The starting design is a 67-residue, three-helix minibinder set against a D-alanyl-D-alanine carboxypeptidase from Cbastvirus. All structures and binding outcomes here come from computation, not from experiment.

Target sequence: MTKFKLSKTSLNNIKDVRSDIIELVKRSLEKSEHDFGIPTDGGKRTAQQQNNLFHKRPKVTQLDGFKKKSYHQSGKAVDIFIYDEHGACWNCISKYKDVAKIMKAEFLLMKEEGKFKGENLEWGGDWTRFKDYPHFQIK

Starting design: QESERIRRLYEYMARLAQRYGKSPQEADSLLSSLETQFSIALRRLGGNVRKAVREFSEFLKELEAEV

Predicted structure:
Amino acid sequence: MTKFKLSKTSLNNIKDVRSDIIELVKRSLEKSEHDFGIPTDGGKRTAQQQNNLFHKRPKVTQLDGFKKKSYHQSGKAVDIFIYDEHGACWNCISKYKDVAKIMKAEFLLMKEEGKFKGENLEWGGDWTRFKDYPHFQIK
Amino acid sequence: QESERIRRLYEYMARLAQRYGKSPQEADSLLSSLETQFSIALRRLGGNVRKAVREFSEFLKELEAEV
């Protein structure tokens, strides 16, 4: 059984996310049939990073990072990307679903261990409108 | 032009995020994810802007059709 580990780049990209979420991701990756990583901006954003996005043209967010904050500023959200045999993959939907299944199972195990009390895992692939397959967050 | 193709794609991505995001936070998260996915597509397709825009636009249309 292959055990995948986060690359040095992915470790840097997730470093400011909440530590129990980092552990969830690491445990999930070790049990996953598919390699995945953490993209640039896939972890925690600073207020300044969010403000830079707010000022992009054309406008890409209503959230200025200071008065109106994004999910990624809390350290409770993480985005992933999938690897296949040819490298990073944007459209590997079935692999995103397989990873999400492992992530959900691992989250429940960690709750049994006393982690994530009173919290739930949300996956953007479960949204009923336009799905955000890379996105996971703790609510 | 390649820059115009990318600009039109980004406008489409922004419209999807605004239309389907249930909150400004969800819209922000969705658009960030789409931009990252496009940069992955562009790199995987060898920097071929025309092909990457075409294939990524088709991917987005398929996702929207499932709504």
């Amino acid at each position: 059984m292959t055990k995948f580990k986060l690359s040095k780049t992915s470790l840097n990209n997730i470093k400011d996310v909440r530590s129990d979420i980092i552990e969830l991701v690491k445990r999930s990756l070790e049990k996953s049939e598919h390699d995945f990583g953490i993209p640039t901006d896939g972890g925690k954003r600073t207020a300044q990073q969010q403000n830079n996005l707010f000022h992009k043209r054309p406008k890409v967010t209503q959230l200025d990072g200071f008065k109106k904050k994004s999910y990624h500023q809390s350290g409770k959200a993480v985005d992933i990307f999938i690897y296949d045999e040819h490298g990073a993959c944007w459209n590997c939907i079935s692999k995103y679903k397989d990873v999400a299944k492992i992530m959900k199972a691992e989250f429940l195990l960690m709750k049994e261990e006393g982690k994530f009390k009173g919290e739930n895992l949300e996956w953007g692939g479960d949204w009923t409108r336009f799905k955000d397959y890379p996105h996971f967050q703790i609510k | 032009q390649e820059s115009e193709r990318i600009r039109r794609l980004y406008e489409y991505m922004a419209r999807l995020a605004q239309r389907y995001g249930k909150s400004p936070q969800e819209a922000d998260s969705l658009l960030s994810s789409l931009e990252t996915q496009f940069s992955i597509a562009l790199r995987r397709l060898g920097g071929n802007v025309r092909k990457a825009v075409r294939e990524f636009s088709e991917f987005l249309k398929e996702l929207e059709a499932e709504v």

Helix 2 makes most of the contacts, lying across a surface built largely from loops. Its D28 forms a salt bridge with target R45, its S29, S32 and S33 supply hydrogen bonds, and its I40 and A41 meet target W90. Helix 3 also covers W90 and joins helix 1 around target F130. Substituted positions below always belong to the binder.

## Candidate 1: positions 63 and 64

The substitutions are L to A at position 63 and E to F at position 64, where both original side chains rest against target F130. The pair is predicted to weaken binding severely, so the starting design remains the current lead.

F64 still reaches F130, but A63 has no stable contact, and binder L16 and V67 lose F130 too. Shrinking the leucine may undo the nonpolar pocket around that ring, though this candidate cannot separate the two effects.

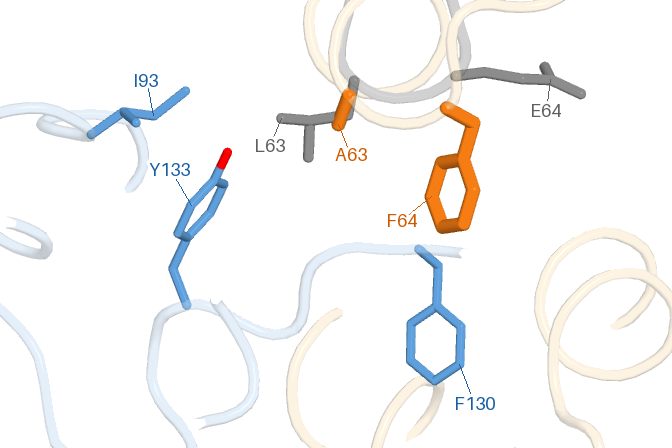
L to A at position 63 and E to F at position 64 near target I93, F130 and Y133, with old side chains gray, new ones orange and target residues blue. Only one of the repeated predictions is pictured each time, with dashes for its possible hydrogen bonds; the discussion ignores those that don't recur across predictions.

## Candidate 2: positions 22 and 41

K to L at position 22 changes a loop residue lying against target R129, and A to L at position 41 changes one touching target W90. Predicted affinity increases, and this becomes the current lead, with both substitutions carried forward.

L22 now contacts target F130, L41 keeps the contact with W90, and binder R7 and Y10 reach target P58. Leucines suit aromatic surfaces, and removing the lysine may also relieve repulsion with R129. Either substitution could supply the gain.

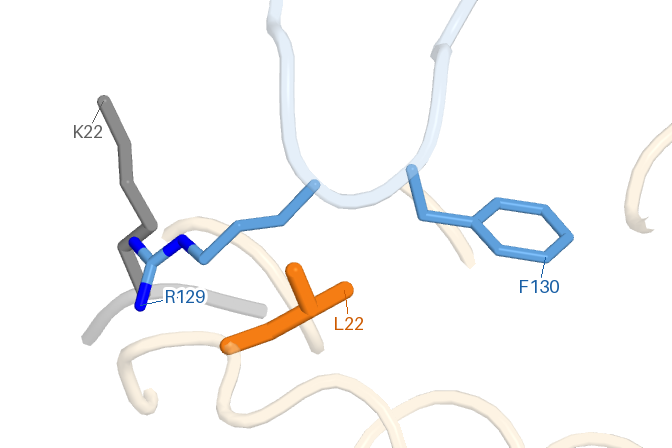
K to L at position 22, beside target R129 and F130.

## Candidate 3: positions 33 and 64

Next come S to H at position 33 and E to M at position 64. The serine hydrogen-bonds to target D132 and touches P134, while the glutamate lies on target F130. This is expected to reduce affinity sharply, and neither is kept.

The model finds no reliable placement for the binder. A histidine ring may be too bulky for the serine's site, but the methionine could contribute.

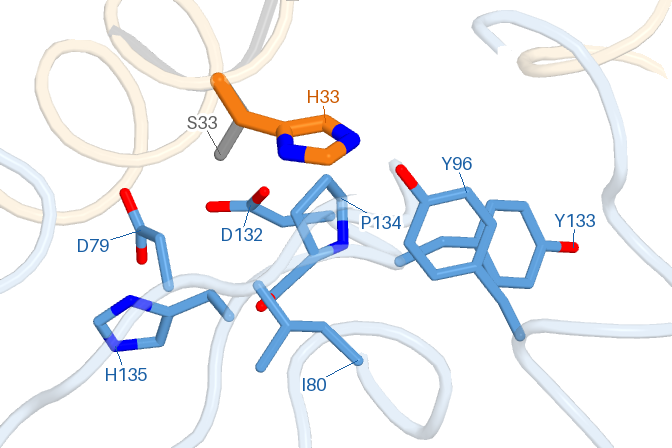
S to H at position 33, overlaid on the earlier design's pose near target D132, Y133, P134 and H135.

## Candidate 4: position 64

E to F at position 64 now appears alone, replacing the glutamate against target F130. Predicted affinity is essentially unchanged, and the current lead stays.

F64 contacts F130 while binder L16, Y20 and L63 lose their hold on it, apparently trading one set of contacts for another. This tolerance points toward the alanine as the problem in candidate 1, although the backgrounds differ.

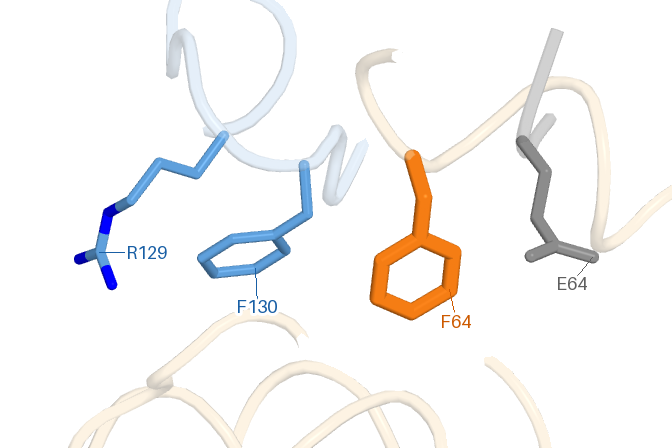
E to F at position 64, with target R129 and F130.

## Candidate 5: positions 26 and 30

This candidate combines E to K at position 26 with L to M at position 30. E26 touches target W127 and forms a salt bridge with R129, and L30 sits on target F130 and D132. Predicted affinity decreases steeply, and both are dropped.

No dependable bound structure emerges. Putting a positive charge beside R129 is a plausible cause, though the methionine's share is unknown.

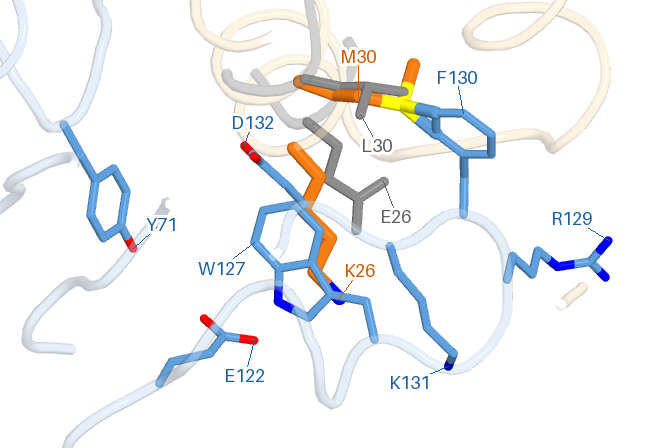
E to K at position 26 and L to M at position 30, near target W127, R129, F130 and D132.

## Candidate 6: position 63

L to Y at position 63 replaces a leucine nestled against target F130 and Y133. The substitution is predicted to impair binding and is not retained.

The tyrosine only grazes target K131, and binder E64 also loses F130. Together with the alanine result, this suggests a site suited to a medium-sized aliphatic side chain.

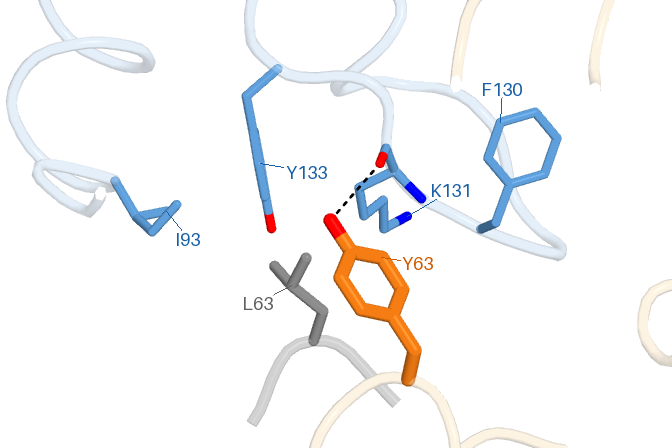
L to Y at position 63, among target I93, F130, K131 and Y133.

## Candidate 7: positions 24 and 30

P to E at position 24 is paired with L to I at position 30. The proline touches target L63, and the leucine contacts target F130 and D132. A large decrease in predicted affinity leaves the current lead in place.

The binder's placement becomes uncertain, so contacts offer no explanation. Losing proline's rigidity at the start of helix 2 could matter, as could isoleucine's different shape.

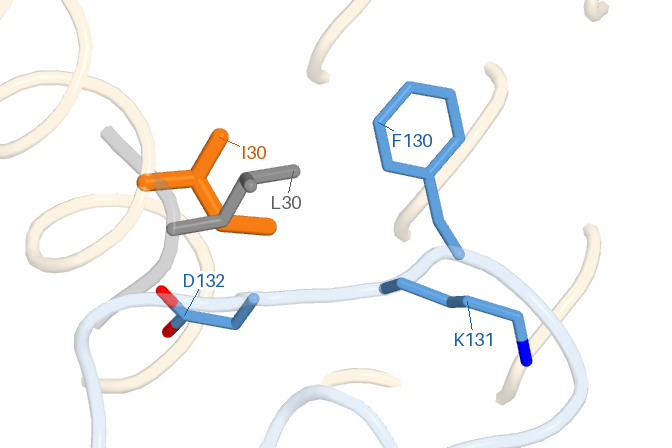
L to I at position 30, superimposed on the earlier design's pose with target F130, K131 and D132.

## Candidate 8: position 20

Y to F at position 20 removes the hydroxyl from a ring lying against target R129 and F130. This is expected to reduce affinity, so tyrosine stays.

F20 keeps F130 and makes a backbone hydrogen bond to R129. Elsewhere, binder L16 loses target F130, D28 loses target S70, and F59 loses target I93. A small shift of the binder may be responsible, but the hydroxyl's role is unclear.

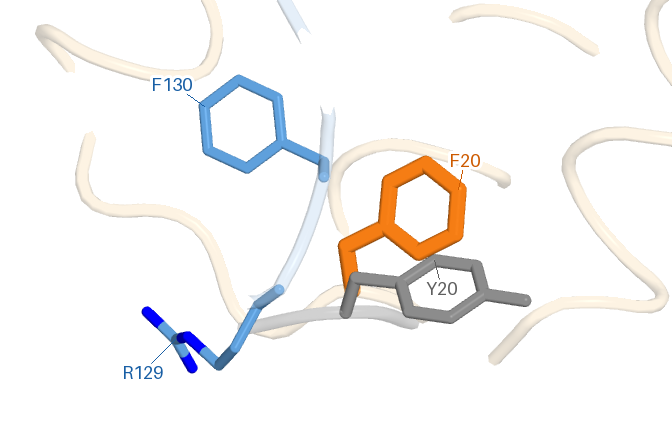
Y to F at position 20, next to target R129 and F130.

## Candidate 9: position 26

E to D at position 26 shortens the acid that touches target W127 and pairs with R129. Predicted affinity decreases, and the glutamate is retained.

D26 still touches W127 and hydrogen-bonds to target Y71, but the salt bridge is gone. The right charge seems insufficient without the length to reach R129.

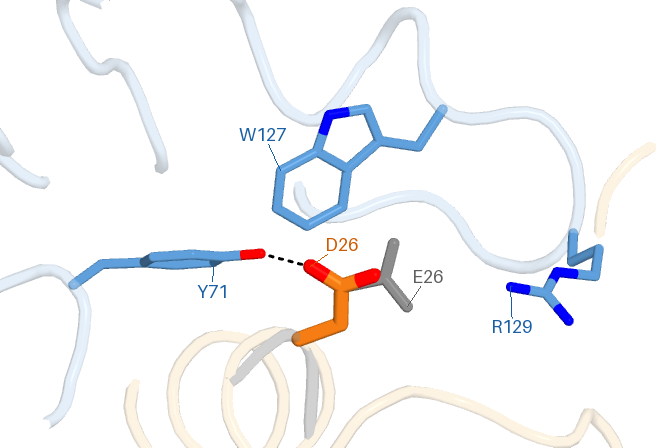
E to D at position 26, with target Y71, W127 and R129.

## Candidate 10: positions 41 and 55

The substitutions are L to K at position 41 and E to D at position 55. The leucine lies on target W90, which the glutamate only brushes. Together they are predicted to impair binding greatly, and neither carries forward.

Both new residues contact W90 much as before, so the contacts explain little. Partly burying a lysine may be costly, and aspartate, a poorer helix former, may destabilize helix 3.

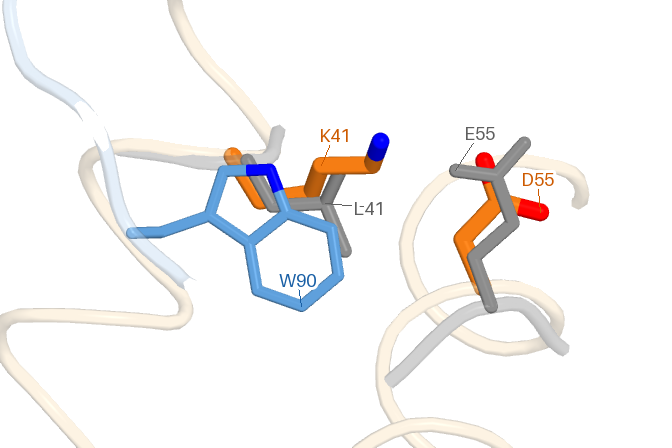
L to K at position 41 and E to D at position 55, around target W90.

## Candidate 11: positions 31 and 37

L to K at position 31 alters a contact with target V60. Q to H at position 37 replaces a glutamine that touches target W90 and hydrogen-bonds to its backbone. Predicted affinity decreases substantially, so the current lead stands.

K31 still touches V60. H37 contacts target W90 and P134, exchanging the backbone hydrogen bond for one to target Y96. That exchange may be unfavorable, or the lysine may sit poorly near target K56 and K59.

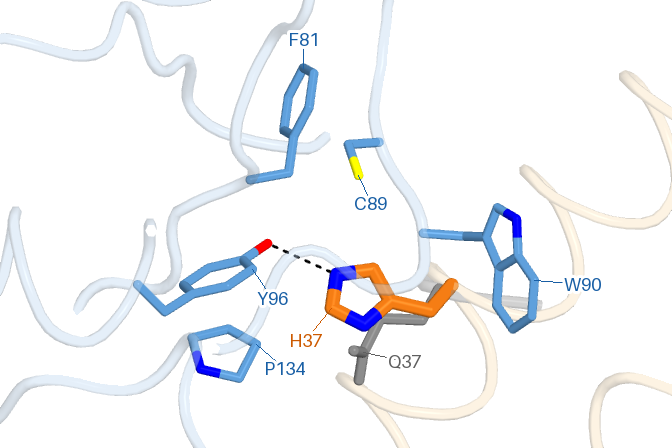
Q to H at position 37, surrounded by target F81, C89, W90, Y96 and P134.

## Candidate 12: position 35

E to D at position 35 shortens an acid that, in the current lead, makes only glancing contact with target K56 and V60. The substitution is predicted to strengthen binding and joins L22 and L41 in the current lead.

D35 forms a salt bridge with K56, while binder R7 loses target P58. Glutamate makes this bridge in the starting design, so aspartate's advantage is probably that its shorter, less flexible side chain holds the charge in place more consistently.

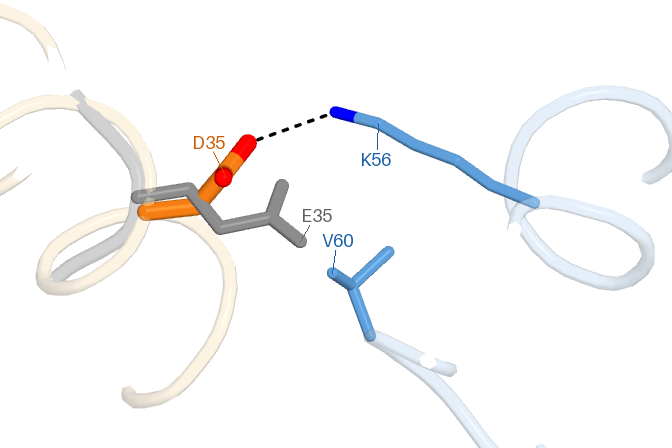
E to D at position 35, beside target K56 and V60.

## Candidate 13: positions 28 and 55

D to Q at position 28 comes with E to Q at position 55. D28 pairs with target R45 and hydrogen-bonds to target Q50, T61 and S70, whereas E55 merely skims target W90. The pair is expected to reduce affinity drastically and is discarded.

Q28 loses the network, only grazing Q50 and S70, while Q55 remains peripheral. Position 28 is the likelier cause, although it is not isolated here.

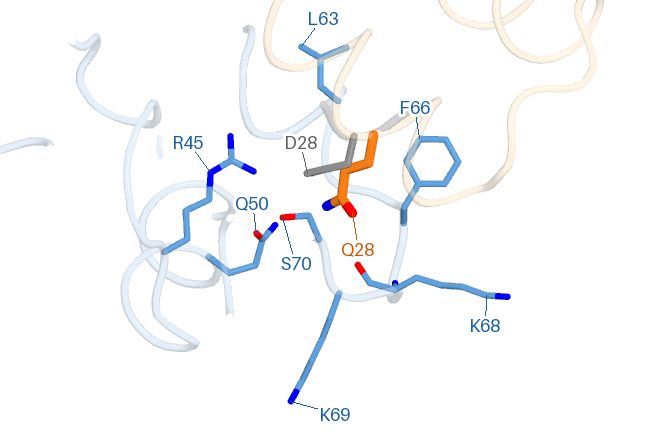
D to Q at position 28, near target R45, Q50, L63 and S70.

## Candidate 14: positions 10 and 24

Y to L at position 10 replaces a ring lying on target P58 and V60, and P to E at position 24 replaces a proline in slight contact with target L63. The combination is predicted to weaken binding severely, and neither is adopted.

Again the model cannot place the binder reliably. Sharing the glutamate at position 24 with candidate 7 makes it a suspect, but losing the tyrosine could also matter.

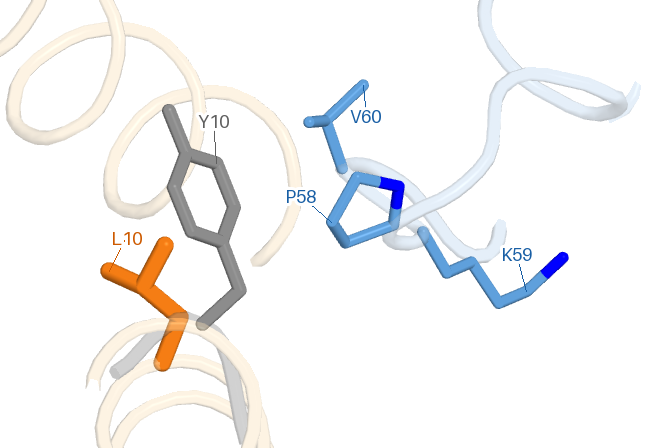
Y to L at position 10, overlaid on the earlier design's pose with target P58, K59 and V60.

## Candidate 15: position 28

D to E at position 28 lengthens the acid held among target R45, Q50, T61 and S70. Predicted affinity decreases, so aspartate stays.

E28 preserves the R45 salt bridge and the S70 hydrogen bond, but loses the hydrogen bonds to Q50 and T61. The site appears to select for length as well as charge.

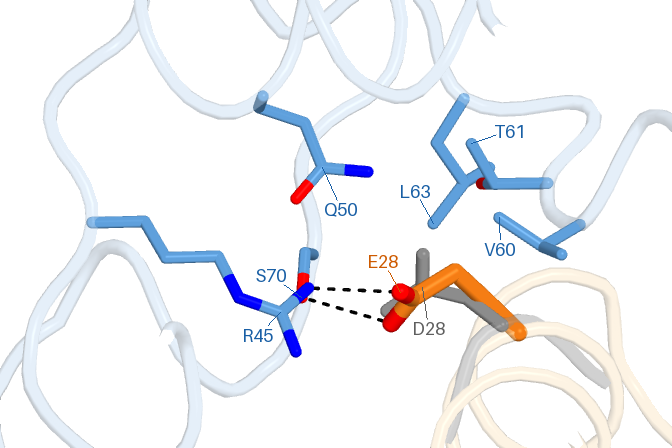
D to E at position 28, among target R45, Q50, T61, L63 and S70.

## Candidate 16: positions 30 and 44

Here L to V at position 30 accompanies R to K at position 44. L30 contacts target F130 and D132, while R44 pairs with target D84, touches H86 and hydrogen-bonds to the A88 backbone. Predicted affinity holds about level, and the current lead is kept.

V30 retains the leucine's contacts and adds target W127. K44 gives up the salt bridge but hydrogen-bonds to the backbones of H86 and A88. Gains and losses may cancel, and valine's fit argues against branching near the backbone as the problem in candidate 7.

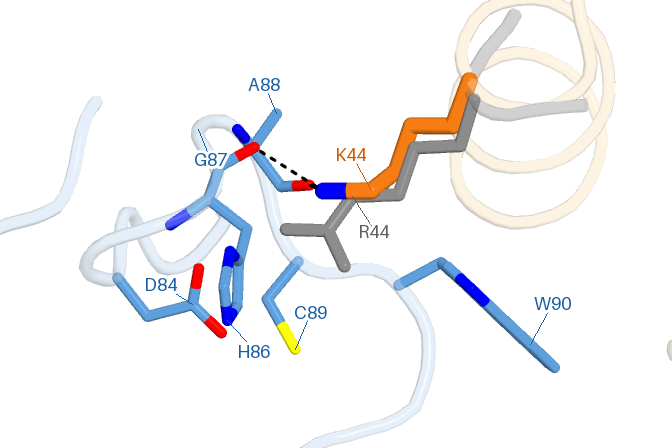
R to K at position 44, with target D84, H86, G87, A88, C89 and W90.

## Candidate 17: positions 35 and 37

D to E at position 35 changes the partner of target K56, and Q to D at position 37 changes the residue bonded to the backbone of target W90. This is predicted to impair binding heavily, and both are set aside.

The bound arrangement is no longer trustworthy. Earlier designs dock with E35, which casts more suspicion on D37: aspartate is shorter than glutamine and cannot donate a side-chain hydrogen bond.

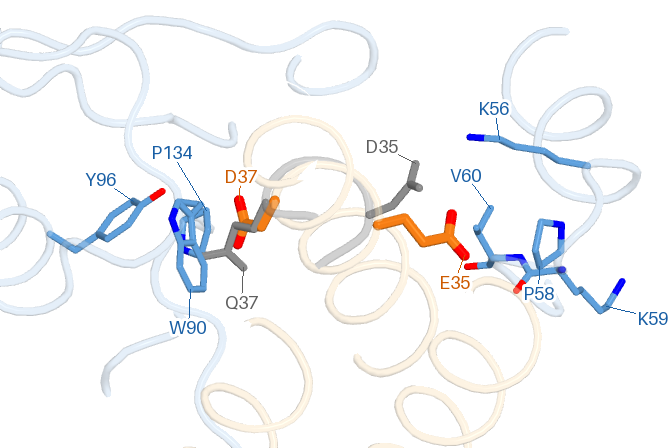
D to E at position 35 and Q to D at position 37, superimposed on the earlier design's pose near target K56, V60, W90 and Y96.

## Candidate 18: position 40

I to F at position 40 enlarges a side chain resting on target A88, C89 and W90. Predicted affinity hardly moves, and isoleucine is kept.

F40 keeps A88 and W90 and swaps C89 for target F81. This nonpolar patch seems to accommodate either shape.

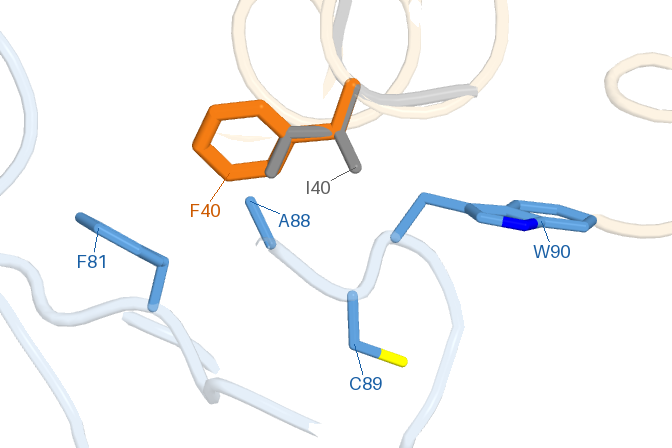
I to F at position 40, against target F81, A88, C89 and W90.

## Candidate 19: position 26

E to N at position 26 puts a shorter, neutral residue in place of the acid that touches target W127 and pairs with R129. It is expected to reduce affinity and is not kept.

Like aspartate, asparagine keeps W127 and hydrogen-bonds to target Y71 without bridging to R129. Binder G21 also loses its backbone hydrogen bond to R129, and L22 loses target F130. The salt bridge may help hold this end of the interface together.

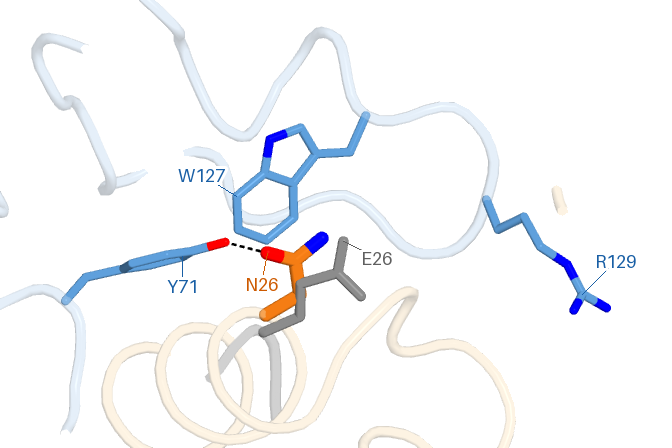
E to N at position 26, with target Y71, W127 and R129.

## What the predictions favor

The best design overall is candidate 12, which carries K to L at position 22, A to L at position 41 and E to D at position 35. It has a confidently modelled interface and is predicted to improve binding over the starting design.

Final design: QESERIRRLYEYMARLAQRYGLSPQEADSLLSSLDTQFSILLRRLGGNVRKAVREFSEFLKELEAEV

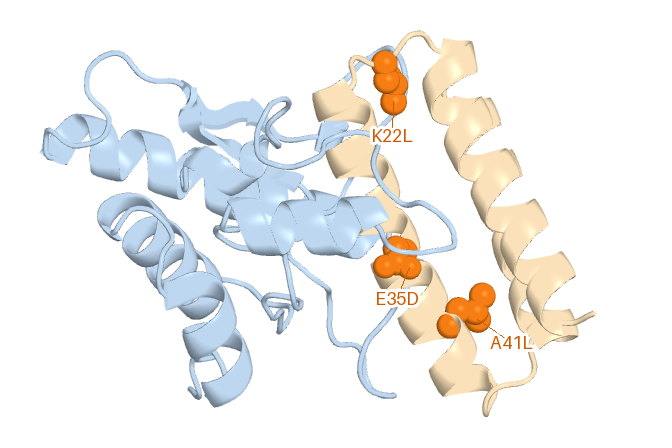
The whole final complex, with the target pale blue, the binder pale orange and side chains that differ from the start shown as orange spheres.

The predictions favor acids whose length matches their target partners: glutamate at position 26 for R129, aspartate at position 28 for R45 and its neighbors, and aspartate at position 35 for K56. Swapping one acid for the other matters at each site.

They also favor nonpolar cover for two target aromatics. F130 is surrounded by binder L16, Y20, L22, L30 and L63, and W90 by binder I40, L41, F56 and F59. Phenylalanine at position 40 or 64 is tolerated without a predicted gain, as is V30 paired with K44.

Avoid shortening or neutralizing E26, lengthening D28, or putting phenylalanine at position 20 or tyrosine at position 63. With less certainty, since the evidence comes from paired substitutions, the predictions favor keeping P24, a small hydrogen-bonding residue at position 33 and glutamine at position 37, and avoiding lysine at positions 26, 31 and 41.